# A helical minibinder against a Rudanella outer membrane protein

A surface made largely of aliphatic side chains offers plenty of area to bury, but few directional interactions to fix a partner in place. The site on this outer membrane beta-barrel protein from Rudanella posed that problem: leucine, isoleucine and valine lined its strands and an adjoining helix, while lysines and a histidine stood in the flanking loops.

The target sequence, possibly one domain of the protein: MKTYLLGLIYSLTFIVSYAQAQSPSSTRFWVSPGIGKATYPSMMIAMAIEPANTKTILSGRFSVNGEWIMHDTPGIRTAEWGLLYGRRLNNILVSAGVSYLSGAARGNYLYTDPNPYLGTGKVYEKINYKTIGIPMEVRYIAALKHVGIGLTAFGNVNTKRSFIGLNVSLYAGKMK

The starting binder, 63 residues in three helices: GFLEALARFLAAPAQLRRDNEHGPGLGEDERDEIIERALIAAFQDPNSPIFRTFRDLFRAIQQ

Predicted structure:
């Protein structure tokens, strides 16, 4: 756990150093890790560019929602790769787009392991799925020149496993 | 819970901003640079309130 947090901070520090070395420009770009919940624990990494003299946002996100620890078999999870288009309204960014989702869900109950390593010992049929979805998000960002912190309300509408969630997001890049 | 941990985390950067805002003699850019450096340093310090509350939030999410 401490290693992941230190690794995250180190990586964000590197991105800030890179952004500080750039020439003056009105174009914004940033990388944003986020952690939160969407029924299940959720992690997200997003990257964006906001071209100069526009309110346009082009972004990509990768998110994983699911059972991380102490779960029945198989663990439920959804991975999402999305490309989003959006608009900036001061500190509020609203985006939507297209995404590819891949995940695992539980099917029919099979049996209960009397000596479980995880969860209650119940074992279910594993159902893998892949689908196309509509990612959506609203970000509130409190930013300085090269770093920021914010809240992200995010979701995805699809035919297999839709979700909605909230995360706290960190930002590193050229924010202003 | 998750919301309580989230609120405690968000309070820490806000307090750091207030602690590093000084007098009307500074320009907005100078003030922002001071706050930015303090924020980056706090995230690098495992004993800072920002780092500790972020860690606690990460743990609360897993519950």
């Amino acid at each position: 756990m401490k290693t992941y947090l230190l690794g995250l901070i180190y990586s964000l520090t590197f991105i800030v150093s890179y952004a500080q070395a750039q020439s003056p420009s009105s174009t914004r770009f940033w990388v944003s890790p986020g952690i939160g919940k969407a029924t299940y624990p959720s992690m997200m990494i997003a990257m964006a560019i906001e071209p100069a003299n526009t309110k346009t946002i082009l972004s990509g996100r990768f998110s994983v929602n699911g059972e991380w620890i102490m779960h029945d078999t198989p663990g439920i999870r959804t991975a999402e790769w999305g490309l989003l288009y959006g608009r900036r309204l001061n500190n509020i960014l609203v985006s939507a787009g297209v995404s590819y989702l891949s995940g695992a869900a539980r099917g029919n109950y099979l049996y209960t392991d009397p000596n479980p390593y995880l969860g209650t010992g119940k074992v279910y049929e594993k159902i893998n799925y892949k689908t196309i979805g509509i990612p959506m998000e609203v970000r509130y960002i409190a930013a300085l020149k090269h770093v920021g912190i914010g809240l992200t309300a995010f979701g995805n509408v699809n035919t297999k496993r839709s979700f909605i969630g909230l995360n706290v997001s960190l930002y590193a890049g050229k924010m202003k | 819970g998750f919301l309580e941990a989230l609120a405690r985390f968000l309070a820490a950067p806000a307090q750091l901003r207030r602690d590093n805002e000084h007098g009307p003699g500074l320009g907005e850019d100078e003030r922002d640079e001071i706050i930015e450096r303090a924020l980056i340093a706090a995230f690098q310090d495992p004993n800072s309130p920002i780092f500790r509350t972020f860690r606690d939030l990460f743990r609360a999410i897993q519950q």

A script chose the substitutions, and each variant was made from the running best and compared with it. All structures and changes in binding came from computation on predicted interfaces, and none was measured.

## 1. I61A

The substitution I61A, near the end of binder helix 3, sharply decreased predicted affinity. Ile61 had rested against target Ile35, Gly36, Pro41 and Trp68, and the variant had no reliable bound pose. Alanine cannot span such a patch, and the starting design may have depended on that packing to stay seated.

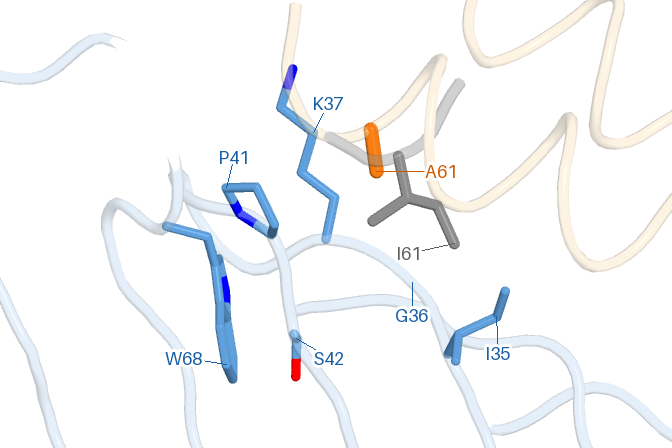
I61A beside target Ile35, Gly36, Pro41 and Trp68, with the old side chain gray, the new one orange and target residues blue. Throughout, dashed lines are the polar contacts of just the one model drawn; the text counts only contacts that most of the models share.

## 2. R59E and I61A

Pairing R59E with I61A in helix 3 also gave a large decrease in predicted affinity. Binder Arg59 had lain against target Met1, but this variant could not be placed with confidence. Since I61A alone had done likewise, the effect of the charge reversal could not be read.

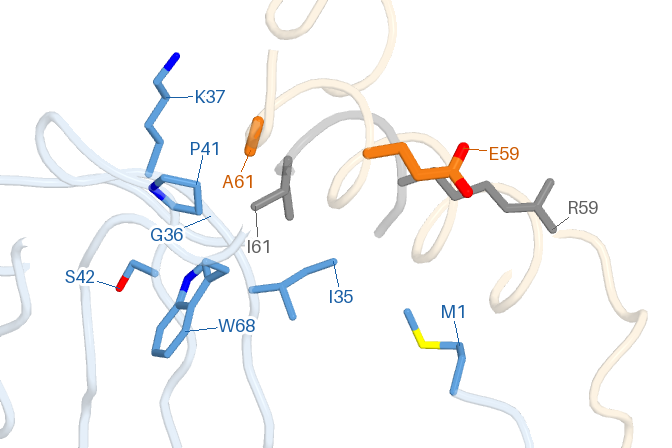
R59E and I61A with target Met1, Ile35, Gly36, Pro41 and Trp68.

## 3. A12T

Predicted affinity decreased steeply with A12T in helix 1. Binder Ala12 had made no stable target contact, yet the variant lacked a dependable pose, so contacts did not explain the result. Threonine branches at its beta carbon and may have strained the helix.

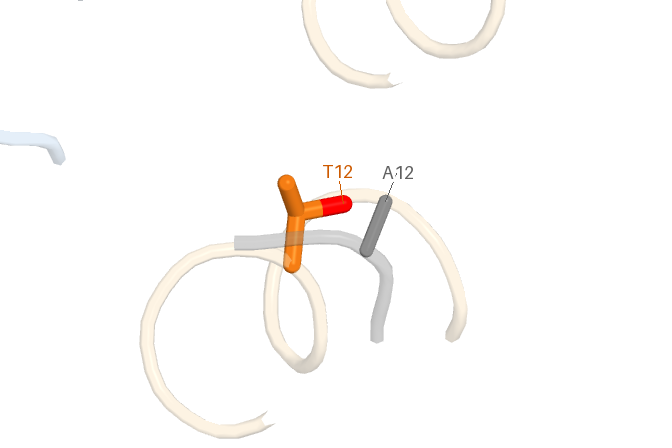
A12T, with no target residue near enough to be drawn.

## 4. R59E

On its own, R59E decreased predicted affinity. Glutamate did not keep the arginine's contact with target Met1. Helix 2 gained packing on target Lys145 and Val147, but helix 1 lost its contacts with target Gly36 and Leu151. The negative charge may have shifted how the whole binder sat.

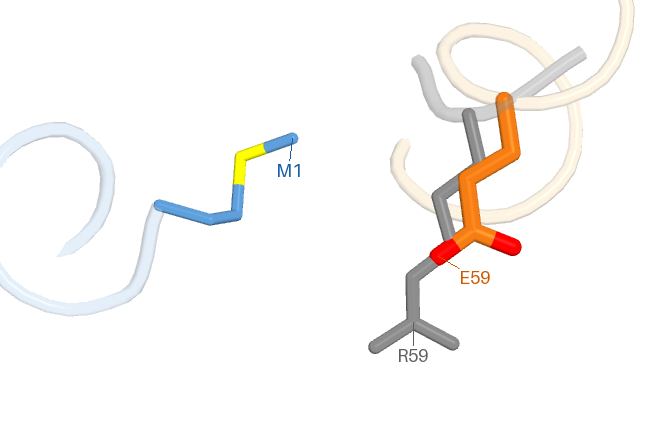
R59E beside target Met1.

## 5. F2W and E36P

Together, F2W in helix 1 and E36P in helix 2 greatly decreased predicted affinity. Binder Phe2 had covered target Gly36 and Lys37, while binder Glu36 had hydrogen-bonded to the backbone of target Lys145, His146 and Val147 and to the histidine side chain. No convincing pose remained. Proline cannot replace those bonds and tends to break helices, making it a likely cause, although neither substitution was tested alone.

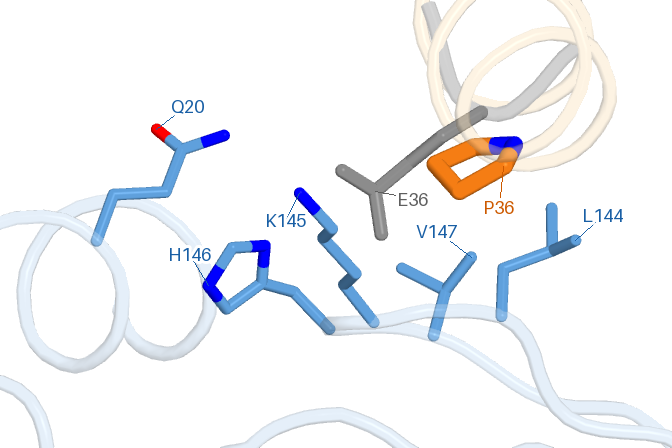
E36P laid onto the earlier pose, near target Leu144, Lys145, His146 and Val147.

## 6. E33Q and L57M

A large decrease in predicted affinity followed E33Q in helix 2 and L57M in helix 3. Binder Glu33 had formed a salt bridge with target Lys145, and binder Leu57 had touched target Ile35 and Val168. The variant's placement was uncertain. Either the lost charge or the greater flexibility of methionine could have been responsible.

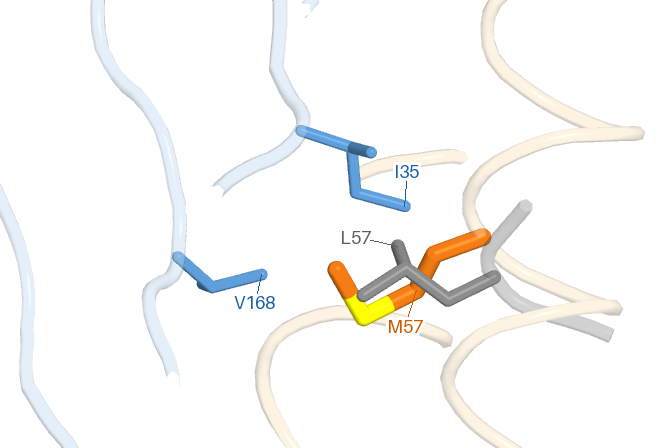
L57M with target Ile35 and Val168.

## 7. P13A

With P13A in helix 1, predicted affinity increased greatly. Binder Pro13 had leaned on target Ile149, which alanine only grazed. Binder Glu36 also lost its hydrogen bond to the backbone of target Val147, and binder Phe43 left target Ile149, so the contacts did not account for the gain. Alanine restores a backbone amide hydrogen and plausibly allowed a more regular helix. This variant became the running best.

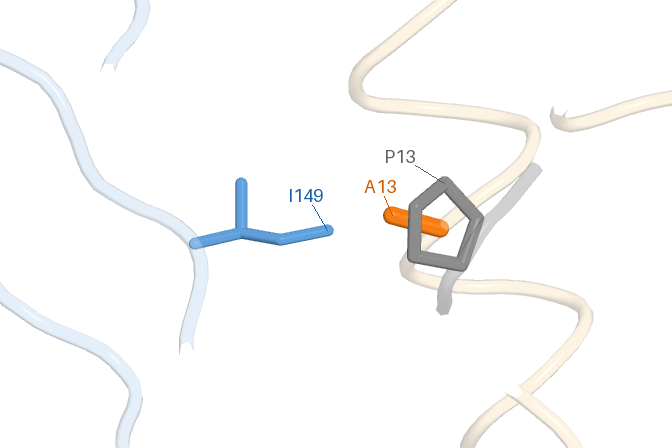
P13A beside target Ile149.

## 8. D32N and I35K

The helix 2 pair D32N and I35K decreased predicted affinity severely. Both original side chains had contacted target Leu144, and binder Asp32 had formed a salt bridge with target Lys176. The variant found no trustworthy pose. Removing an acid and adding a lysine probably suited these basic loops poorly, though lost nonpolar packing could also have mattered.

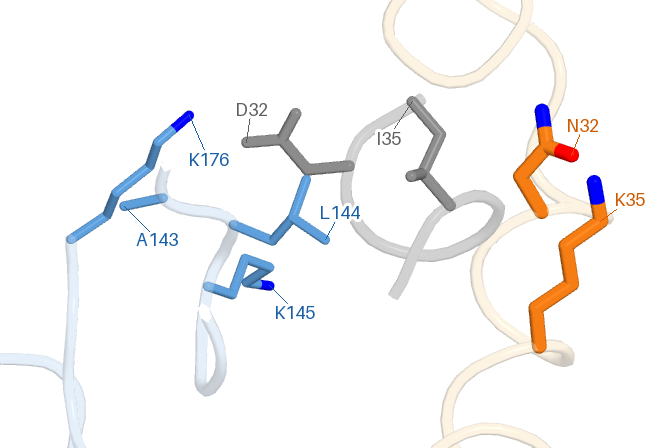
D32N and I35K laid onto the earlier pose, near target Leu144, Lys145 and Lys176.

## 9. E33D and I61A

Combining E33D in helix 2 with I61A in helix 3 increased predicted affinity. The shorter Asp33 kept both the packing and the salt bridge with target Lys145. Binder Ala61 retained only target Gly36 of the isoleucine's partners, while binder Arg55 gained contact with target Leu5.

I61A had been very costly in the starting design, so its effect appeared to depend on context, perhaps because Ala13 or Asp33 now steadied the complex. Neither new substitution could be credited alone. Both joined P13A in the running best.

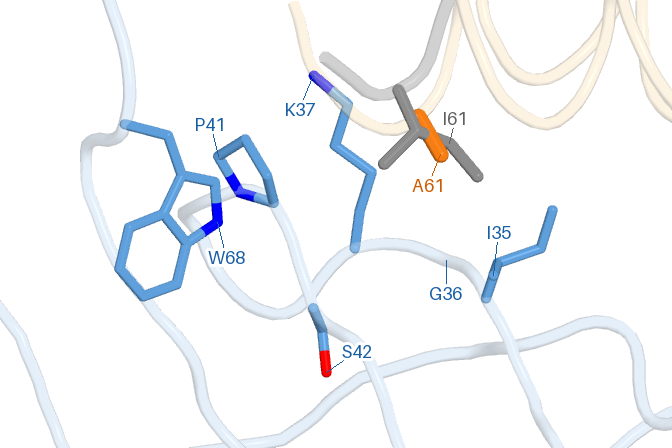
I61A with target Ile35, Gly36, Pro41 and Trp68.

## 10. R31K

R31K in helix 2 left predicted affinity essentially unchanged. Neither side chain engaged the target consistently, and the exchange preserved the positive charge, which probably explains the indifference. It was not carried forward.

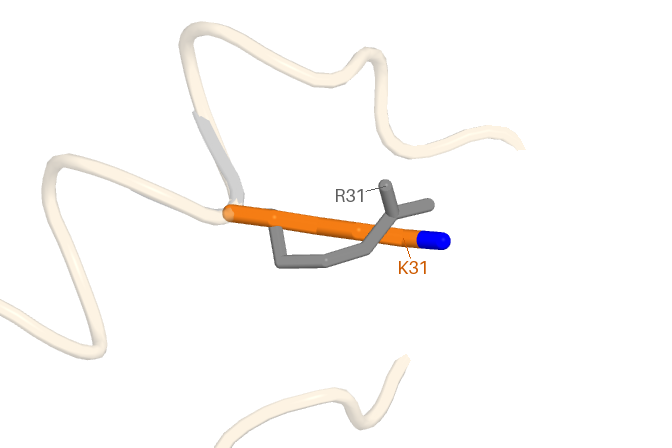
R31K, with no target residue within drawing distance.

## 11. H22P and I50L

Predicted affinity held about level with H22P in a binder loop and I50L in helix 3. Neither position had a lasting target contact before or after. Elsewhere, binder Asp32 gained packing on target Lys145 and binder Phe51 lost it on target Ile9, changes that may have offset each other. The running best stood.

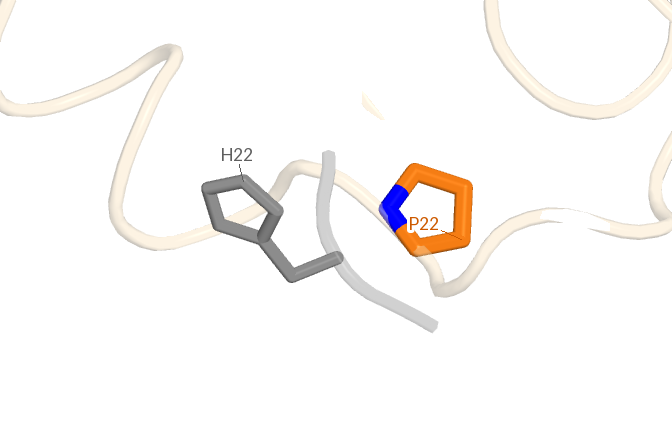
H22P, with no target residue close enough to show.

## 12. I34R and R59E

The variant carrying I34R in helix 2 and R59E in helix 3 showed decreased predicted affinity. Binder position 34 stayed out of steady contact, position 59 only brushed target Met1 in either form, and binder Phe51 lost target Ile9. The result agreed with the earlier cost of Glu59, although Arg34 may have contributed.

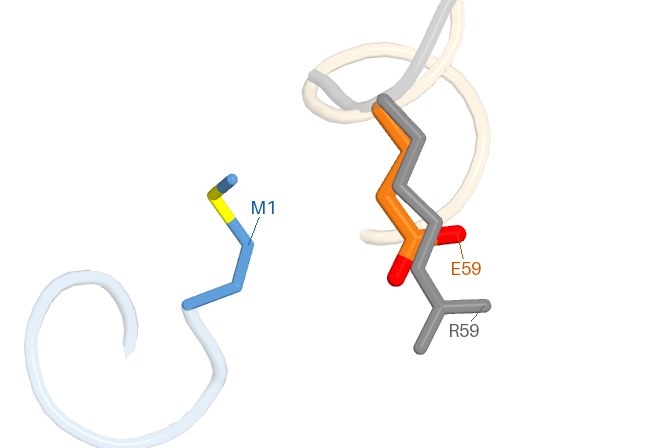
R59E near target Met1.

## 13. Q63W

At the binder's C terminus, Q63W decreased predicted affinity. The backbone of Gln63 had hydrogen-bonded to target Lys37, whereas tryptophan gave up that bond and lay against target Pro41. Nonpolar contact at a chain end was apparently poor compensation for a directional interaction.

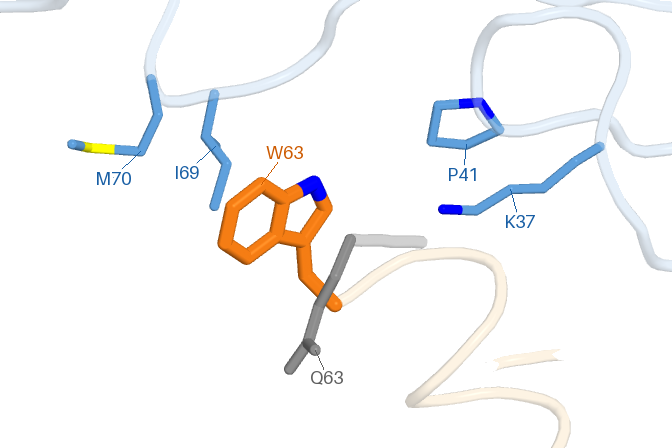
Q63W with target Lys37, Pro41, Ile69 and Met70.

## 14. L6F

L6F in helix 1 brought a large decrease in predicted affinity. Phenylalanine met the same target strand residues as leucine, Leu151 and Val168. However, binder Phe43 lost target Ile9, and binder Phe51 lost target Leu6. The bulkier ring may have levered the binder away from the target's helix.

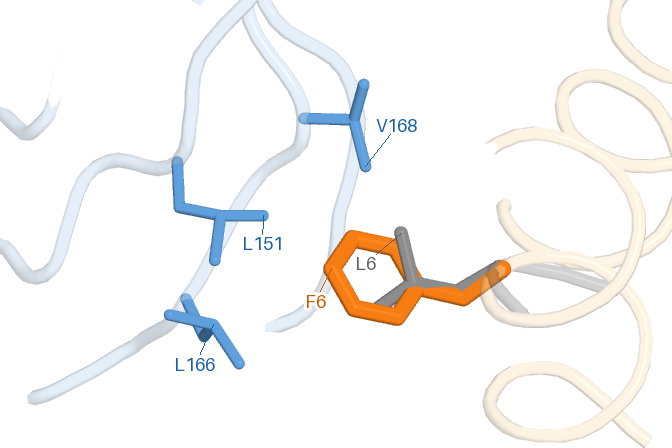
Binder L6F against target Leu151, Leu166 and Val168.

## 15. F51W

There was no appreciable change in predicted affinity with F51W in helix 3. Phenylalanine had contacted target Leu5, Leu6 and Ile9; the larger indole reached target Leu5, Leu8, Ile9, Leu12 and Leu170. Other packing was gained too, but binder Leu6 left target Leu151, and binder Asp32 lost its salt bridge to target Lys176. Gains and losses seemed to cancel, and Phe51 was retained.

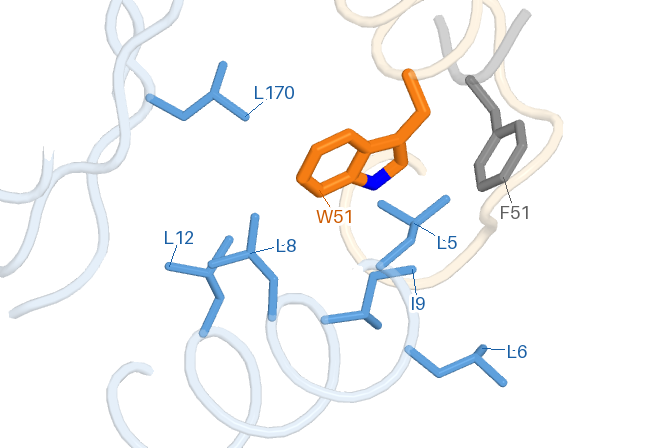
F51W among target Leu5, Leu6, Leu8, Ile9, Leu12 and Leu170.

## 16. F58K

Predicted affinity decreased drastically with F58K in helix 3. Binder Phe58 had bridged target Met1, Leu5 and Ile35, and the lysine variant had no well-defined pose. Burying a charge among these nonpolar side chains would cost hydration with no counter-charge in return, a likely reason for the loss.

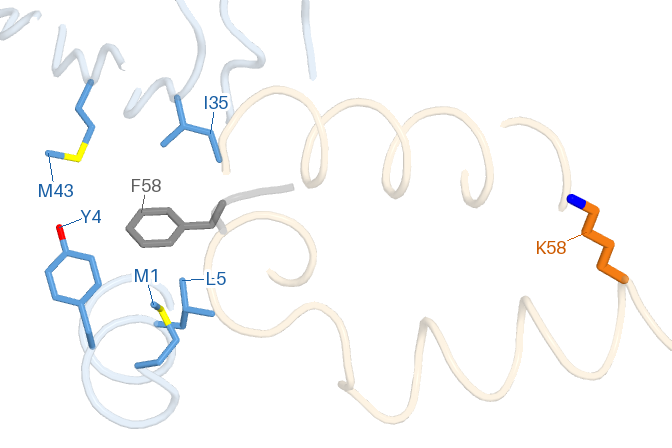
F58K laid onto the earlier pose, near target Met1, Leu5 and Ile35.

## 17. E36H and I40L

Introducing E36H and I40L into helix 2 strongly decreased predicted affinity. Binder Glu36 had hydrogen-bonded to the target loop at Lys145 and His146, and binder Ile40 had sat against target Val147. The new complex could not be modelled confidently. Histidine is a poor stand-in for a carboxylate that accepts several hydrogen bonds, but the altered branching at position 40 could not be excluded as a cause.

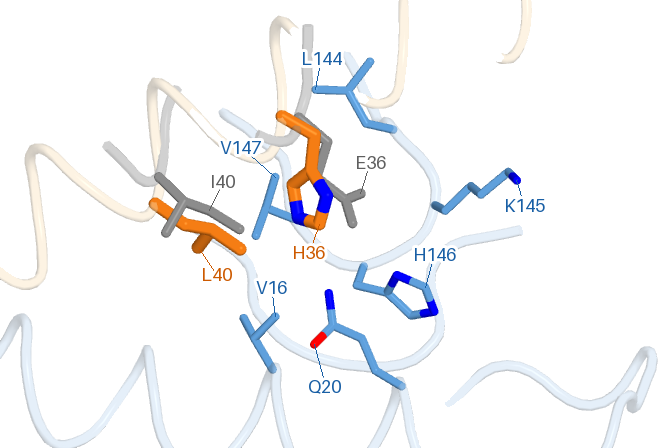
E36H and I40L laid onto the earlier pose, near target Lys145, His146 and Val147.

## 18. L39M and A60Y

L39M in helix 2 and A60Y in helix 3 together decreased predicted affinity by a wide margin. Binder Leu39 had contacted target Ile149, whereas methionine found no steady partner, and binder Phe43 lost target Ile9. Tyrosine, like alanine, merely skimmed target Lys37. Lost aliphatic packing was a plausible cause, though the two substitutions were not separated.

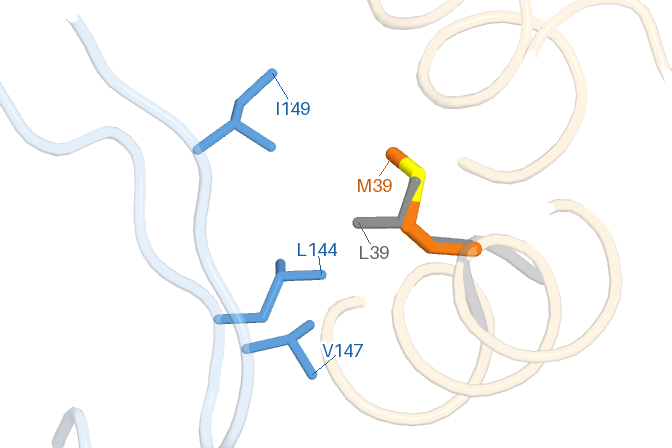
L39M with target Leu144, Val147 and Ile149.

## 19. R59Y

With R59Y in helix 3, predicted affinity stayed about the same. Tyrosine settled against target Met1, which arginine had scarcely reached, but was not adopted. Tolerance of a neutral residue suggested that the cost of Glu59 lay more in adding an acid than in losing a base.

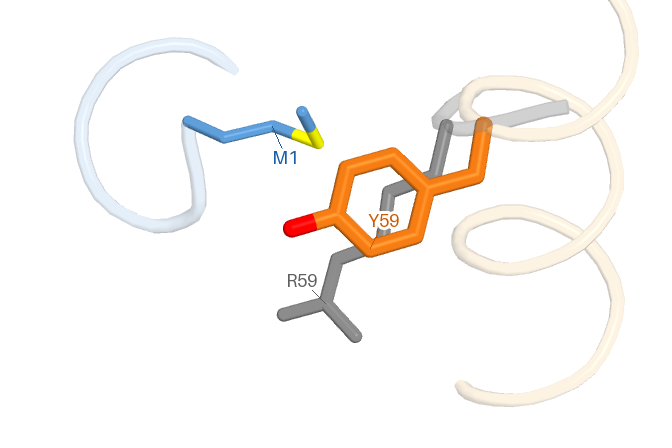
R59Y beside target Met1.

## The final design

The best design overall was variant 9, which carried P13A, E33D and I61A and had far higher predicted affinity than the start, with a confidently modelled interface.

Its sequence: GFLEALARFLAAAAQLRRDNEHGPGLGEDERDDIIERALIAAFQDPNSPIFRTFRDLFRAAQQ

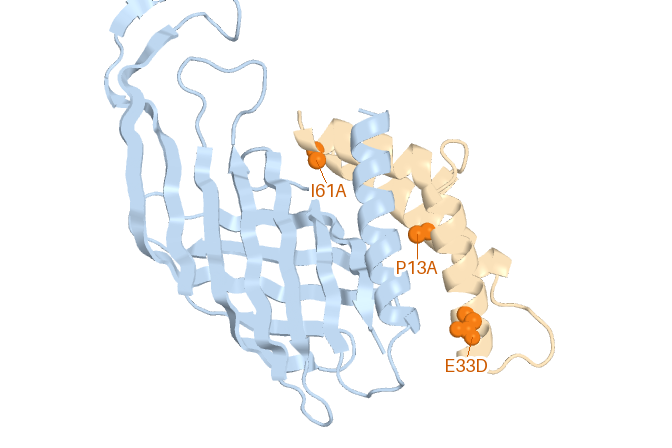
The final complex, with the target pale blue, the binder pale orange and the side chains changed by P13A, E33D and I61A as orange spheres.

## What this target wants from a binder

The predictions favored a broad, closely fitted nonpolar face. Binder Leu6, Phe9, Leu39, Ile40 and Leu57 covered the target's strands, while binder Phe43, Phe51, Phe54 and Phe58 engaged its N-terminal helix. Extra bulk brought no advantage: position 6 preferred leucine to phenylalanine, and position 51 merely tolerated tryptophan.

At the target's basic loops, the predictions favored acids. Binder Glu28 and Asp32 paired with target Lys176, binder Asp29 and Asp33 paired with target Lys145, and binder Glu36 hydrogen-bonded to the loop backbone. Every variant that removed an acid at 32, 33 or 36 fared much worse, although each carried a second substitution.

Within the binder, alanine was favored over threonine at 12 and over proline at 13, probably for helix stability, and it succeeded at 61 only alongside Ala13 and Asp33. The predictions argued against lysine in the nonpolar face at 58, glutamate at 59, and trading the terminal hydrogen bond at 63 for tryptophan packing.